The starting design was an antibody Fv set against a YlxR domain-containing protein from Bacillota, with its heavy-chain loops making most of the contacts and its light-chain loops alongside.

Target sequence: MRNKKIPLRKCIITGERLPKGELLRIAYSKDGALTIDPTGKAPGRGFYIVKSVEACEKAKKKNAIFHQLKMPEQESFYDELIAYVKSLEESTNG

Starting Fv: VH: EVQLVQSGAEVKKPGASVKVSCKASGYTFPAYIFHWVRQAPGQGLEWIGGIIDGSIPPKYRRKFQGRVTMTADTSTSTVYMELSSLRSEDTAVYYCTRRPLTFFDLPRTYWGQGTLVTVSS VL: DVQVTQSPSSLSASVGDRVTITCRSSQSARLSKSYNALSWYLHKPGKAPQLLIYGASNRASGVPDRFSGSGSGTDFTLTISSLQPEDFATYYCLQDKLISWTFGQGTKVEIK

Predicted complex (target, then binder):
């Protein structure tokens, strides 16, 4: 059997490094549009966040994502992100 | 314009399997969620399962676990639902639907035309 | 498993009547302060289901303003303020948990 190194990525919200599969990828374009990318197949640069409602809510409160990306805040993105992550937590537990 | 085109009507005997296809035209990026829903005669809408692109495990309604398999071919923008061990109670119109990944874009949900599956001896 | 129950299961009404349909879920549909993942669908024989309301209270494009939705958490209401001839159909609430869906049993609105 081949021993494979599991790629790690840093969560932009918590700074924690985790296996890529445990994180949610967010893709963004040069136009500043952010897209939730659960399959990892969206083109462009990406960053990763933990699949935690609590972490995403804290990030919204402090605008941690757009502040770190040095971009104007997109309030609707936080709402979509929180709704998406909450649905994943409920689907997995249900 | 996005359209979902399903495969044609099927007549099956009890114990057989059926595989219904649903081809989405137009742009399918970023990810979408496909659902399969059926309506048996005189019955309400019944959710069967959901799939994104096959790389994430599909989710099935518990009553169909073990009898349903959903797959996706992203190269052709086609999803499939296969139902095995058919019974007369599986006679229904089967719909595929594609909803946006985000909840605020839900008005951009599209439905296929439906596929009648008749299970008779 | 999520259980979603509509009330009533059927009703008879006349054109111009105000119709109210309720939906109750065994699990909260609230996803954020501003969003409850509860939709309302209209379904007529021979047609695909039609989205009327999403997020408990948002009308889908092209849906007349006589349709309104309200509620949060586990209890939701669809109201048709003045029933029209084209509104005789079966109505379903849907709890949308992303990759899994749960429909209510439906409410058939029939002409009196």
């Amino acid at each position: 059997m081949r021993n494979k190194k599991i790629p790690l990525r840093k969560c932009i919200i918590t700074g924690e490094r985790l296996p890529k599969g445990e994180l949610l990828r967010i893709a963004y374009s040069k136009d500043g549009a952010l897209t939730i990318d659960p399959t990892g197949k969206a083109p462009g640069r990406g960053f990763y966040i933990v699949k935690s409602v609590e972490a995403c809510e804290k990030a919204k409160k402090k605008n941690a994502i757009f502040h770190q990306l040095k971009m104007p805040e997109q309030e609707s993105f936080y709402d979509e992100l929180i709704a998406y992550v909450k649905s994943l937590e409920e689907s997995t537990n249900g | 314009e996005v359209q979902l085109v399903q495969s044609g009507a099927e007549v099956k005997k009890p114990g057989a399997s059926v595989k219904v296809s649903c081809k989405a035209s137009g742009y399918t990026f970023p990810a979408y969620i496909f659902h399969w829903v059926r309506q048996a005669p005189g019955q309400g809408l019944e959710w069967i399962g959901g799939i994104i692109d096959g790389s994430i495990p599909p989710k099935y309604r518990r009553k169909f676990q073990g009898r349903v398999t959903m797959t996706a071919d992203t190269s052709t923008s086609t999803v499939y639902m296969e139902l095995s061990s058919l019974r007369s109670e599986d006679t229904a119109v089967y719909y595929c639907t594609r909803r946006p990944l985000t909840f605020f874009d839900l008005p951009r949900t599209y439905w296929g035309q439906g596929t009648l599956v008749t299970v008779s001896s | 498993d999520v259980q979603v129950t509509q009330s009533p299961s059927s009703l008879s009404a006349s054109v111009g009547d105000r119709v109210t349909i309720t939906c109750r879920s065994s699990q909260s549909a609230r996803l954020s302060k501003s969003y409850n993942a509860l939709s309302w669908y209209l379904h007529k024989p021979g047609k695909a289901p039609q989205l009327l309301i999403y997020g408990a209270s948002n009308r889908a494009s092209g849906v007349p303003d006589r349709f309104s939705g309200s509620g949060s958490g586990t209890d939701f209401t669809l109201t048709i303020s003045s029933l029209q001839p084209e509104d005789f159909a079966t109505y379903y609430c849907l709890q949308d948990k992303l990759i899994s869906w749960t429909f209510g049993q439906g409410t058939k609105v029939e002409i009196k």

All structures and changes in binding here were computed, not measured. Numbering is sequential along each chain.

Heavy-chain Ala31, Ile56 and Leu101 gathered around target Pro38, in a loop. Heavy-chain Thr102, Phe103 and Phe104 and light-chain Leu98 lay along the target helix bearing Glu80, Ala83, Tyr84 and Ser87. Each candidate was made from the best design so far, the working design, and compared with it.

Were heavy-chain Phe29Tyr/Phe103Ile adopted, the prediction ran, the target would be held about as tightly. In CDR-H1, Phe29 had rested on target Lys41, Ala42 and Pro43, whereas tyrosine kept only Ala42. In CDR-H3, Ile103 retained the backbone hydrogen bond to target Glu80, which needs no particular side chain. The starting design stayed.

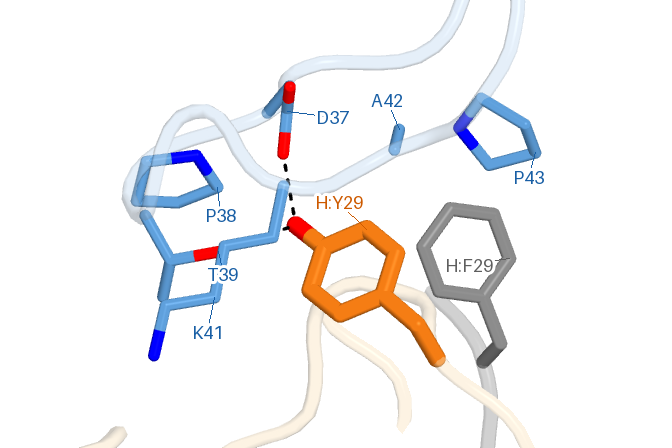
Heavy-chain Phe29Tyr, with the old side chain gray, the new one orange, and target residues including Lys41, Ala42 and Pro43 blue. Throughout, dashed lines are the polar contacts of just the one model drawn; the discussion ignores those that don't recur across predictions.

With heavy-chain Ala31Asn/Thr102Arg, predicted binding was enhanced. Ala31 had simply leaned on target Pro38; asparagine kept that contact and added hydrogen bonds to target Asp37 and Thr39. Arg102 lay against target Glu80, as threonine had, and added a salt bridge. Both plausibly suited these polar surroundings, although the pose moved and their effects could not be separated. Both were carried forward.

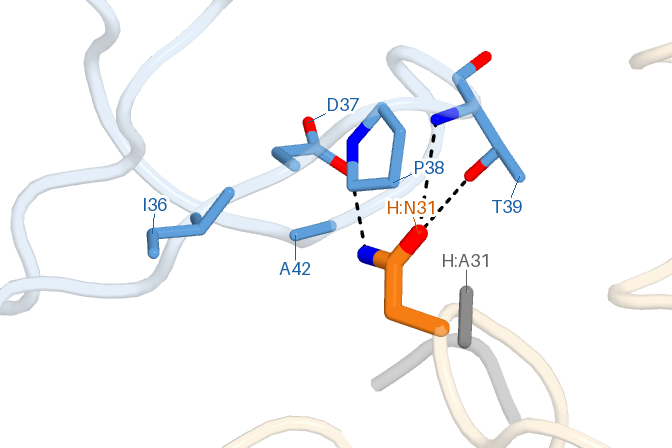
Heavy-chain Ala31Asn beside target Asp37, Pro38 and Thr39.

The heavy-chain Ser55His/Leu101Ala candidate, built from this working design, was modelled as the weaker binder and set aside. His55 settled against target Thr39, which serine had only grazed. Leu101, however, had spanned target Ile36, Pro38 and Tyr84, a hydrophobic patch that alanine scarcely reached. That loss probably outweighed anything histidine added.

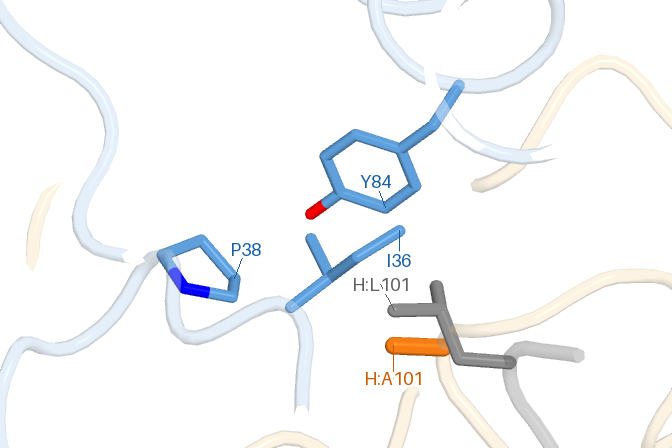
Heavy-chain Leu101Ala among target Ile36, Pro38 and Tyr84.

If heavy-chain Ile56Trp/Lys59Ser were adopted, the expected hold would be far weaker. In CDR-H2, Ile56 had sat against target Pro38, while Lys59 brushed target Glu90 and Ser91. No reliable pose emerged, so crowding by the bulky tryptophan remained a guess. Neither mutation was kept.

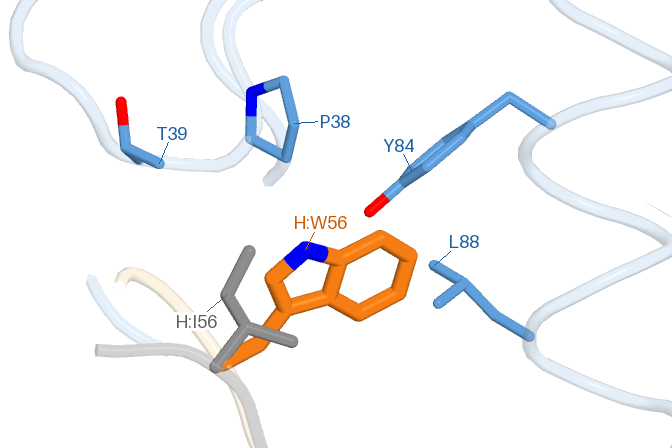
Heavy-chain Ile56Trp laid onto the earlier pose, near target Pro38, Thr39 and Tyr84.

Light-chain Lys97Arg/Ile99Leu improved computed binding and entered the working design. The local contacts did not explain why: Arg97 gave up lysine's salt bridge to target Glu90, and Leu99 had no steady partner. Elsewhere, heavy-chain Phe104 gained packing and a backbone hydrogen bond to target Glu80, while heavy-chain Arg102 lost its salt bridge there. The benefit of these CDR-L3 mutations may have been indirect.

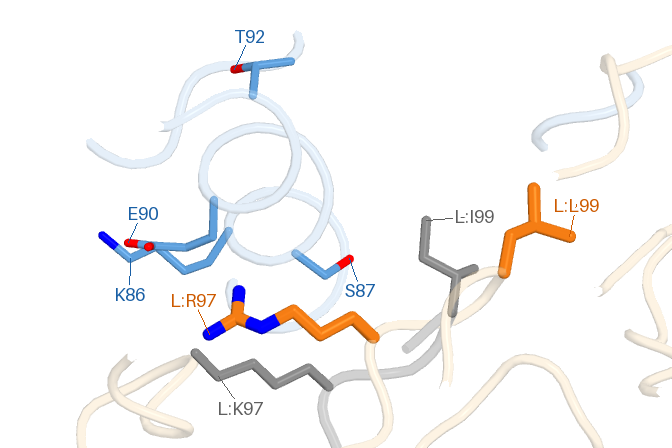
Light-chain Lys97Arg/Ile99Leu near target Lys86, Ser87 and Glu90.

The heavy-chain Pro30Asn candidate was predicted to be the stronger binder and became the working design. Proline had pressed against target Lys41 and Ala42, which asparagine only skimmed. As the Fv resettled, heavy-chain Ile52 reached target Pro38, and heavy-chain Arg102 gained a hydrogen bond to target Ser29 and a salt bridge to target Asp31. Heavy-chain Asn31 and Leu101 surrendered some contacts. The gain seemed to come from this new seating, perhaps permitted by removing proline's backbone constraint.

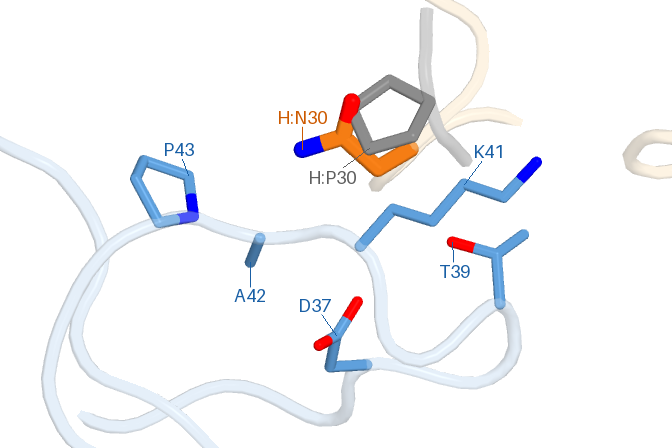
Heavy-chain Pro30Asn beside target Thr39, Lys41 and Ala42.

Had heavy-chain Arg102Tyr with light-chain Leu98Phe been adopted, the modelled grip would have been weaker. Tyr102 bonded to the backbone of target Ile36 but lacked arginine's links to target Ser29 and Asp31. Phe98 added target Ser87 to leucine's contacts, while CDR-L1 lost contacts with target Glu75 and Asp79. Extra aromatic packing apparently did not repay the lost polar interactions.

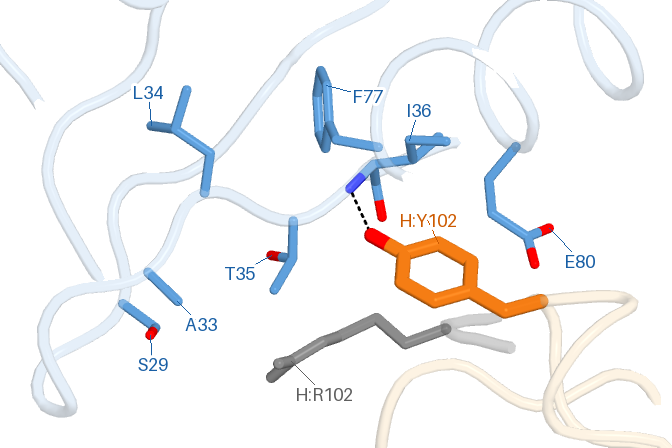
Heavy-chain Arg102Tyr with target Ser29, Thr35, Ile36 and Glu80.

For heavy-chain Asp53Glu/Arg102Ser, predicted binding was greatly diminished. Glu53, although longer, hardly met target Thr39, where aspartate had rested. Ser102 hydrogen-bonded to target Glu80 but no longer reached target Ser29 or Asp31, presumably being too short. Heavy-chain Ile52 and Ile56 also came off target Pro38. The pair was dropped.

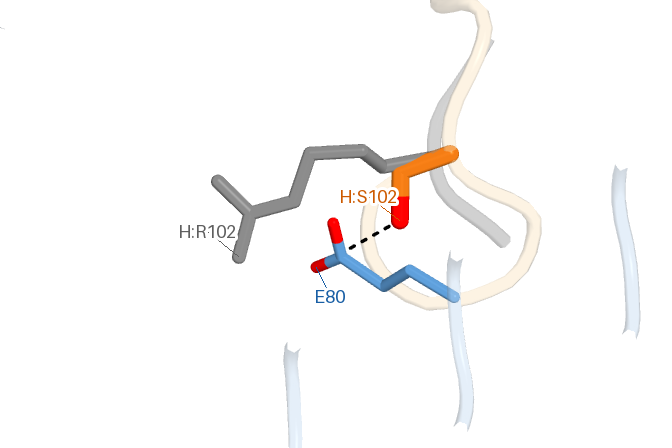
Heavy-chain Arg102Ser by target Glu80, with the old binder laid onto the new pose.

Made from the same working design, heavy-chain Asp53Glu/Phe104Arg was computed to be much the weaker binder. Asp53 had contacted target Thr39, and Phe104 target Ser76. Arginine might seem a natural partner for that acidic helix, but there was no trustworthy pose to interpret. Both candidates carrying Asp53Glu had fared badly, though neither isolated it.

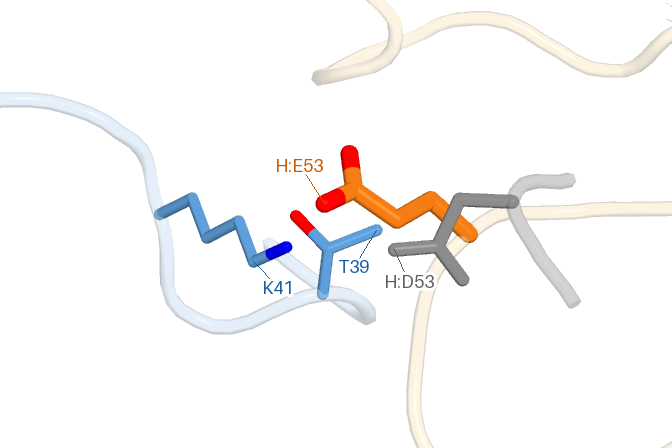
Heavy-chain Asp53Glu laid onto the earlier pose, beside target Thr39 and Lys41.

Were heavy-chain Arg102Gln and light-chain Leu99Glu taken up, the predicted hold would be far looser. Neutral glutamine bonded to the backbone of target Ile36 but could not replace the salt bridge to target Asp31. Leu99, which by now lay against target Tyr84 and Ser87, gave way to a glutamate with no lasting contact. Removing a useful charge and putting another at a packing site could both have hurt.

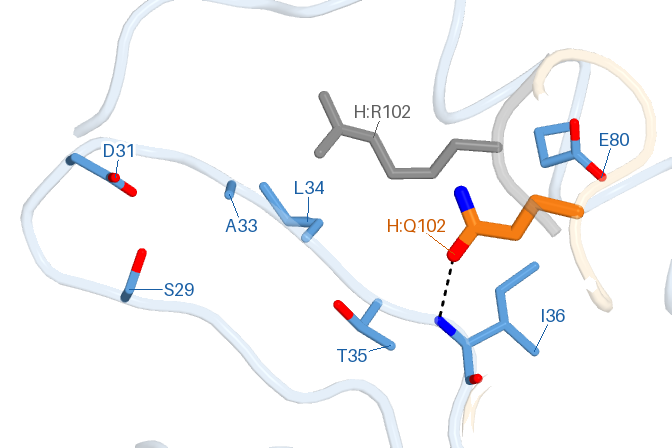
Heavy-chain Arg102Gln among target Ser29, Asp31, Ile36 and Glu80.

Light-chain Ser34Gly/Leu99Asn sharply reduced modelled binding and was discarded. Glycine lacks a hydroxyl to replace Ser34's hydrogen bond to target Glu75, and asparagine offers less nonpolar surface than leucine had presented to target Tyr84. Either might have mattered, but the complex could not be placed with confidence.

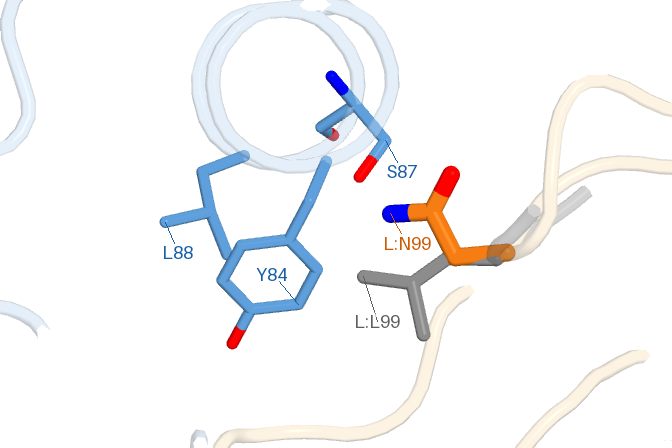
Light-chain Leu99Asn laid onto the earlier pose, near target Tyr84, Ser87 and Leu88.

The candidate combining heavy-chain Arg102His and light-chain Leu99Tyr was by far the weaker predicted binder. Histidine stayed against target Thr35 and Glu80 and bonded to the backbone of target Ile36, yet missed target Ser29 and Asp31. Being shorter and mostly neutral, it was probably a poor substitute for arginine. Tyr99 met target Leu88 instead of Tyr84 and Ser87. The working design stood.

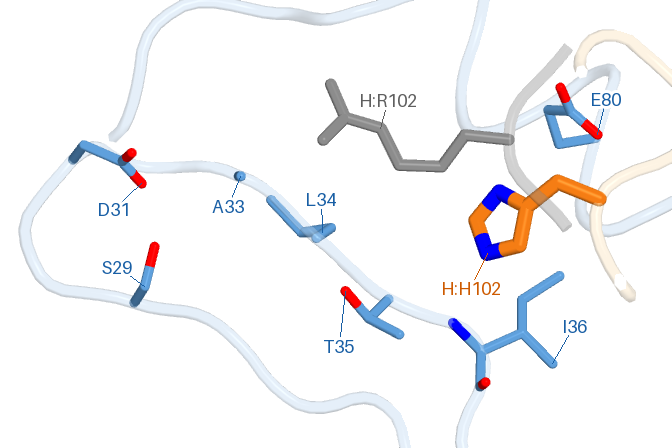
Heavy-chain Arg102His with target Ser29, Asp31, Thr35 and Ile36.

If heavy-chain Ile56Arg and light-chain Leu99Asn were adopted, the target was expected to be held far more weakly. Arg56 kept isoleucine's contact with target Pro38, lost target Thr39, and brought its positive charge near target Lys51, suggesting repulsion. Asn99 left target Tyr84 and Ser87 and merely brushed Leu88. In the altered pose, heavy-chain Arg102 also lost its bond to target Ser29.

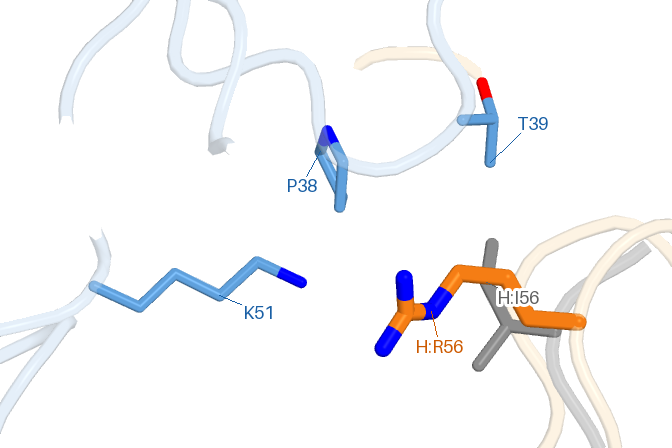
Heavy-chain Ile56Arg near target Pro38, Thr39 and Lys51, with the old binder laid onto the new pose.

With heavy-chain Asn30His, computed binding fell steeply. Histidine actually made more local contact than asparagine, lying on target Ala42 and Pro43. But the Fv shifted, taking heavy-chain Ile52 off target Pro38 and heavy-chain Arg102 away from target Ser29 and Asp31. These were the very contacts gained with Pro30Asn, which suggested that overall seating mattered more here than local packing. Asn30 stayed.

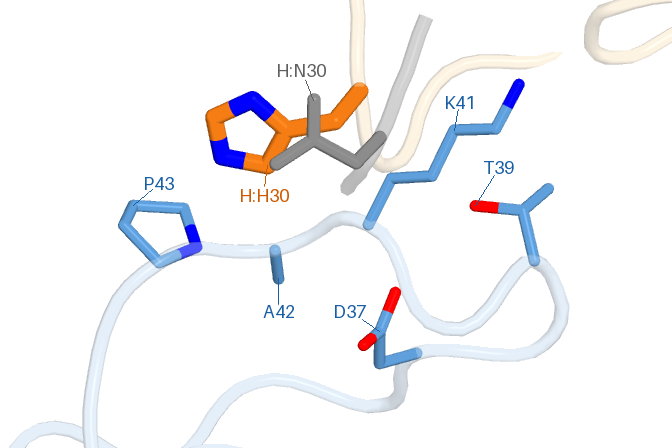
Heavy-chain Asn30His beside target Lys41, Ala42 and Pro43.

Built from the working design, heavy-chain Arg102Asn with light-chain Leu98Arg was predicted to be a much weaker binder and was not retained. It removed the arginine that reached target Asp31 and put a charge where leucine had covered target Ala83 and Tyr84. Either could have been costly, but no dependable pose was available to show how.

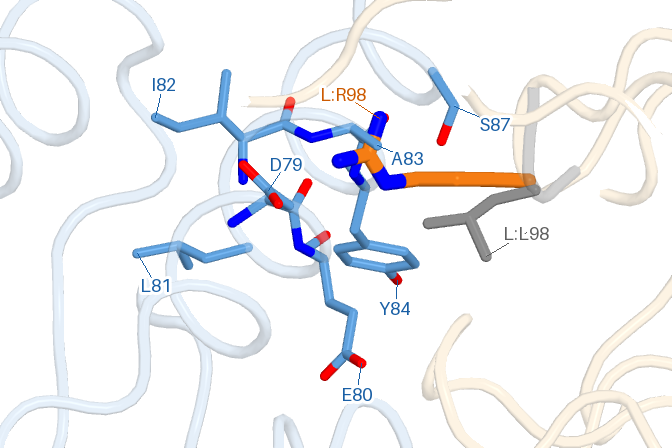
Light-chain Leu98Arg laid onto the earlier pose, near target Ala83, Tyr84 and Ser87.

The best design overall carried heavy-chain Pro30Asn/Ala31Asn/Thr102Arg and light-chain Lys97Arg/Ile99Leu. It was predicted to bind far better than the starting Fv, with a confidently modelled interface.

Final Fv: VH: EVQLVQSGAEVKKPGASVKVSCKASGYTFNNYIFHWVRQAPGQGLEWIGGIIDGSIPPKYRRKFQGRVTMTADTSTSTVYMELSSLRSEDTAVYYCTRRPLRFFDLPRTYWGQGTLVTVSS VL: DVQVTQSPSSLSASVGDRVTITCRSSQSARLSKSYNALSWYLHKPGKAPQLLIYGASNRASGVPDRFSGSGSGTDFTLTISSLQPEDFATYYCLQDRLLSWTFGQGTKVEIK

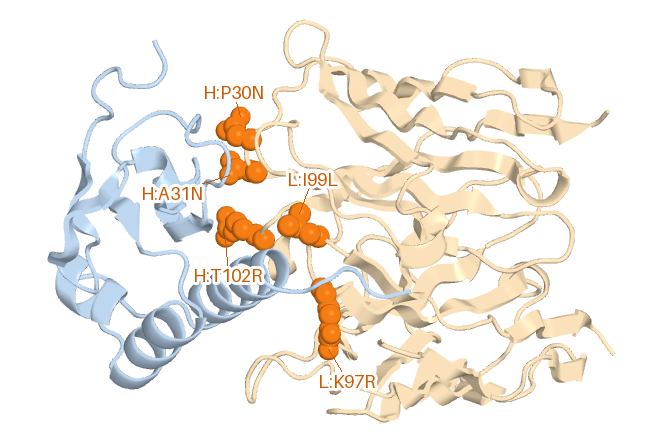
The whole final complex, with the target pale blue, the binder pale orange and the mutated side chains as orange spheres.

The predictions favored a hydrophobic center with polar contacts around it. Aliphatic side chains carried the center: heavy-chain Ile52, Ile56 and Leu101 around target Pro38, and light-chain Leu98 and Leu99 against target Tyr84. Heavy-chain Phe103 and Phe104 covered the target helix from Ser76 to Glu80, while light-chain Ser32 and Ser34 offered hydrogen bonds to target Asp79 and Glu75.

At heavy-chain 102 they favored a long, positive arginine reaching target Ser29 and Asp31, although every replacement came with a second mutation. The cleanest evidence concerned heavy-chain 30, where a lightly touching asparagine outperformed both proline and histidine. With the same caution about paired mutations, the predictions argued against shrinking heavy-chain Leu101, lengthening heavy-chain Asp53, putting bulk or positive charge at heavy-chain 56, and replacing light-chain Leu98 or Leu99 with polar, charged or aromatic residues.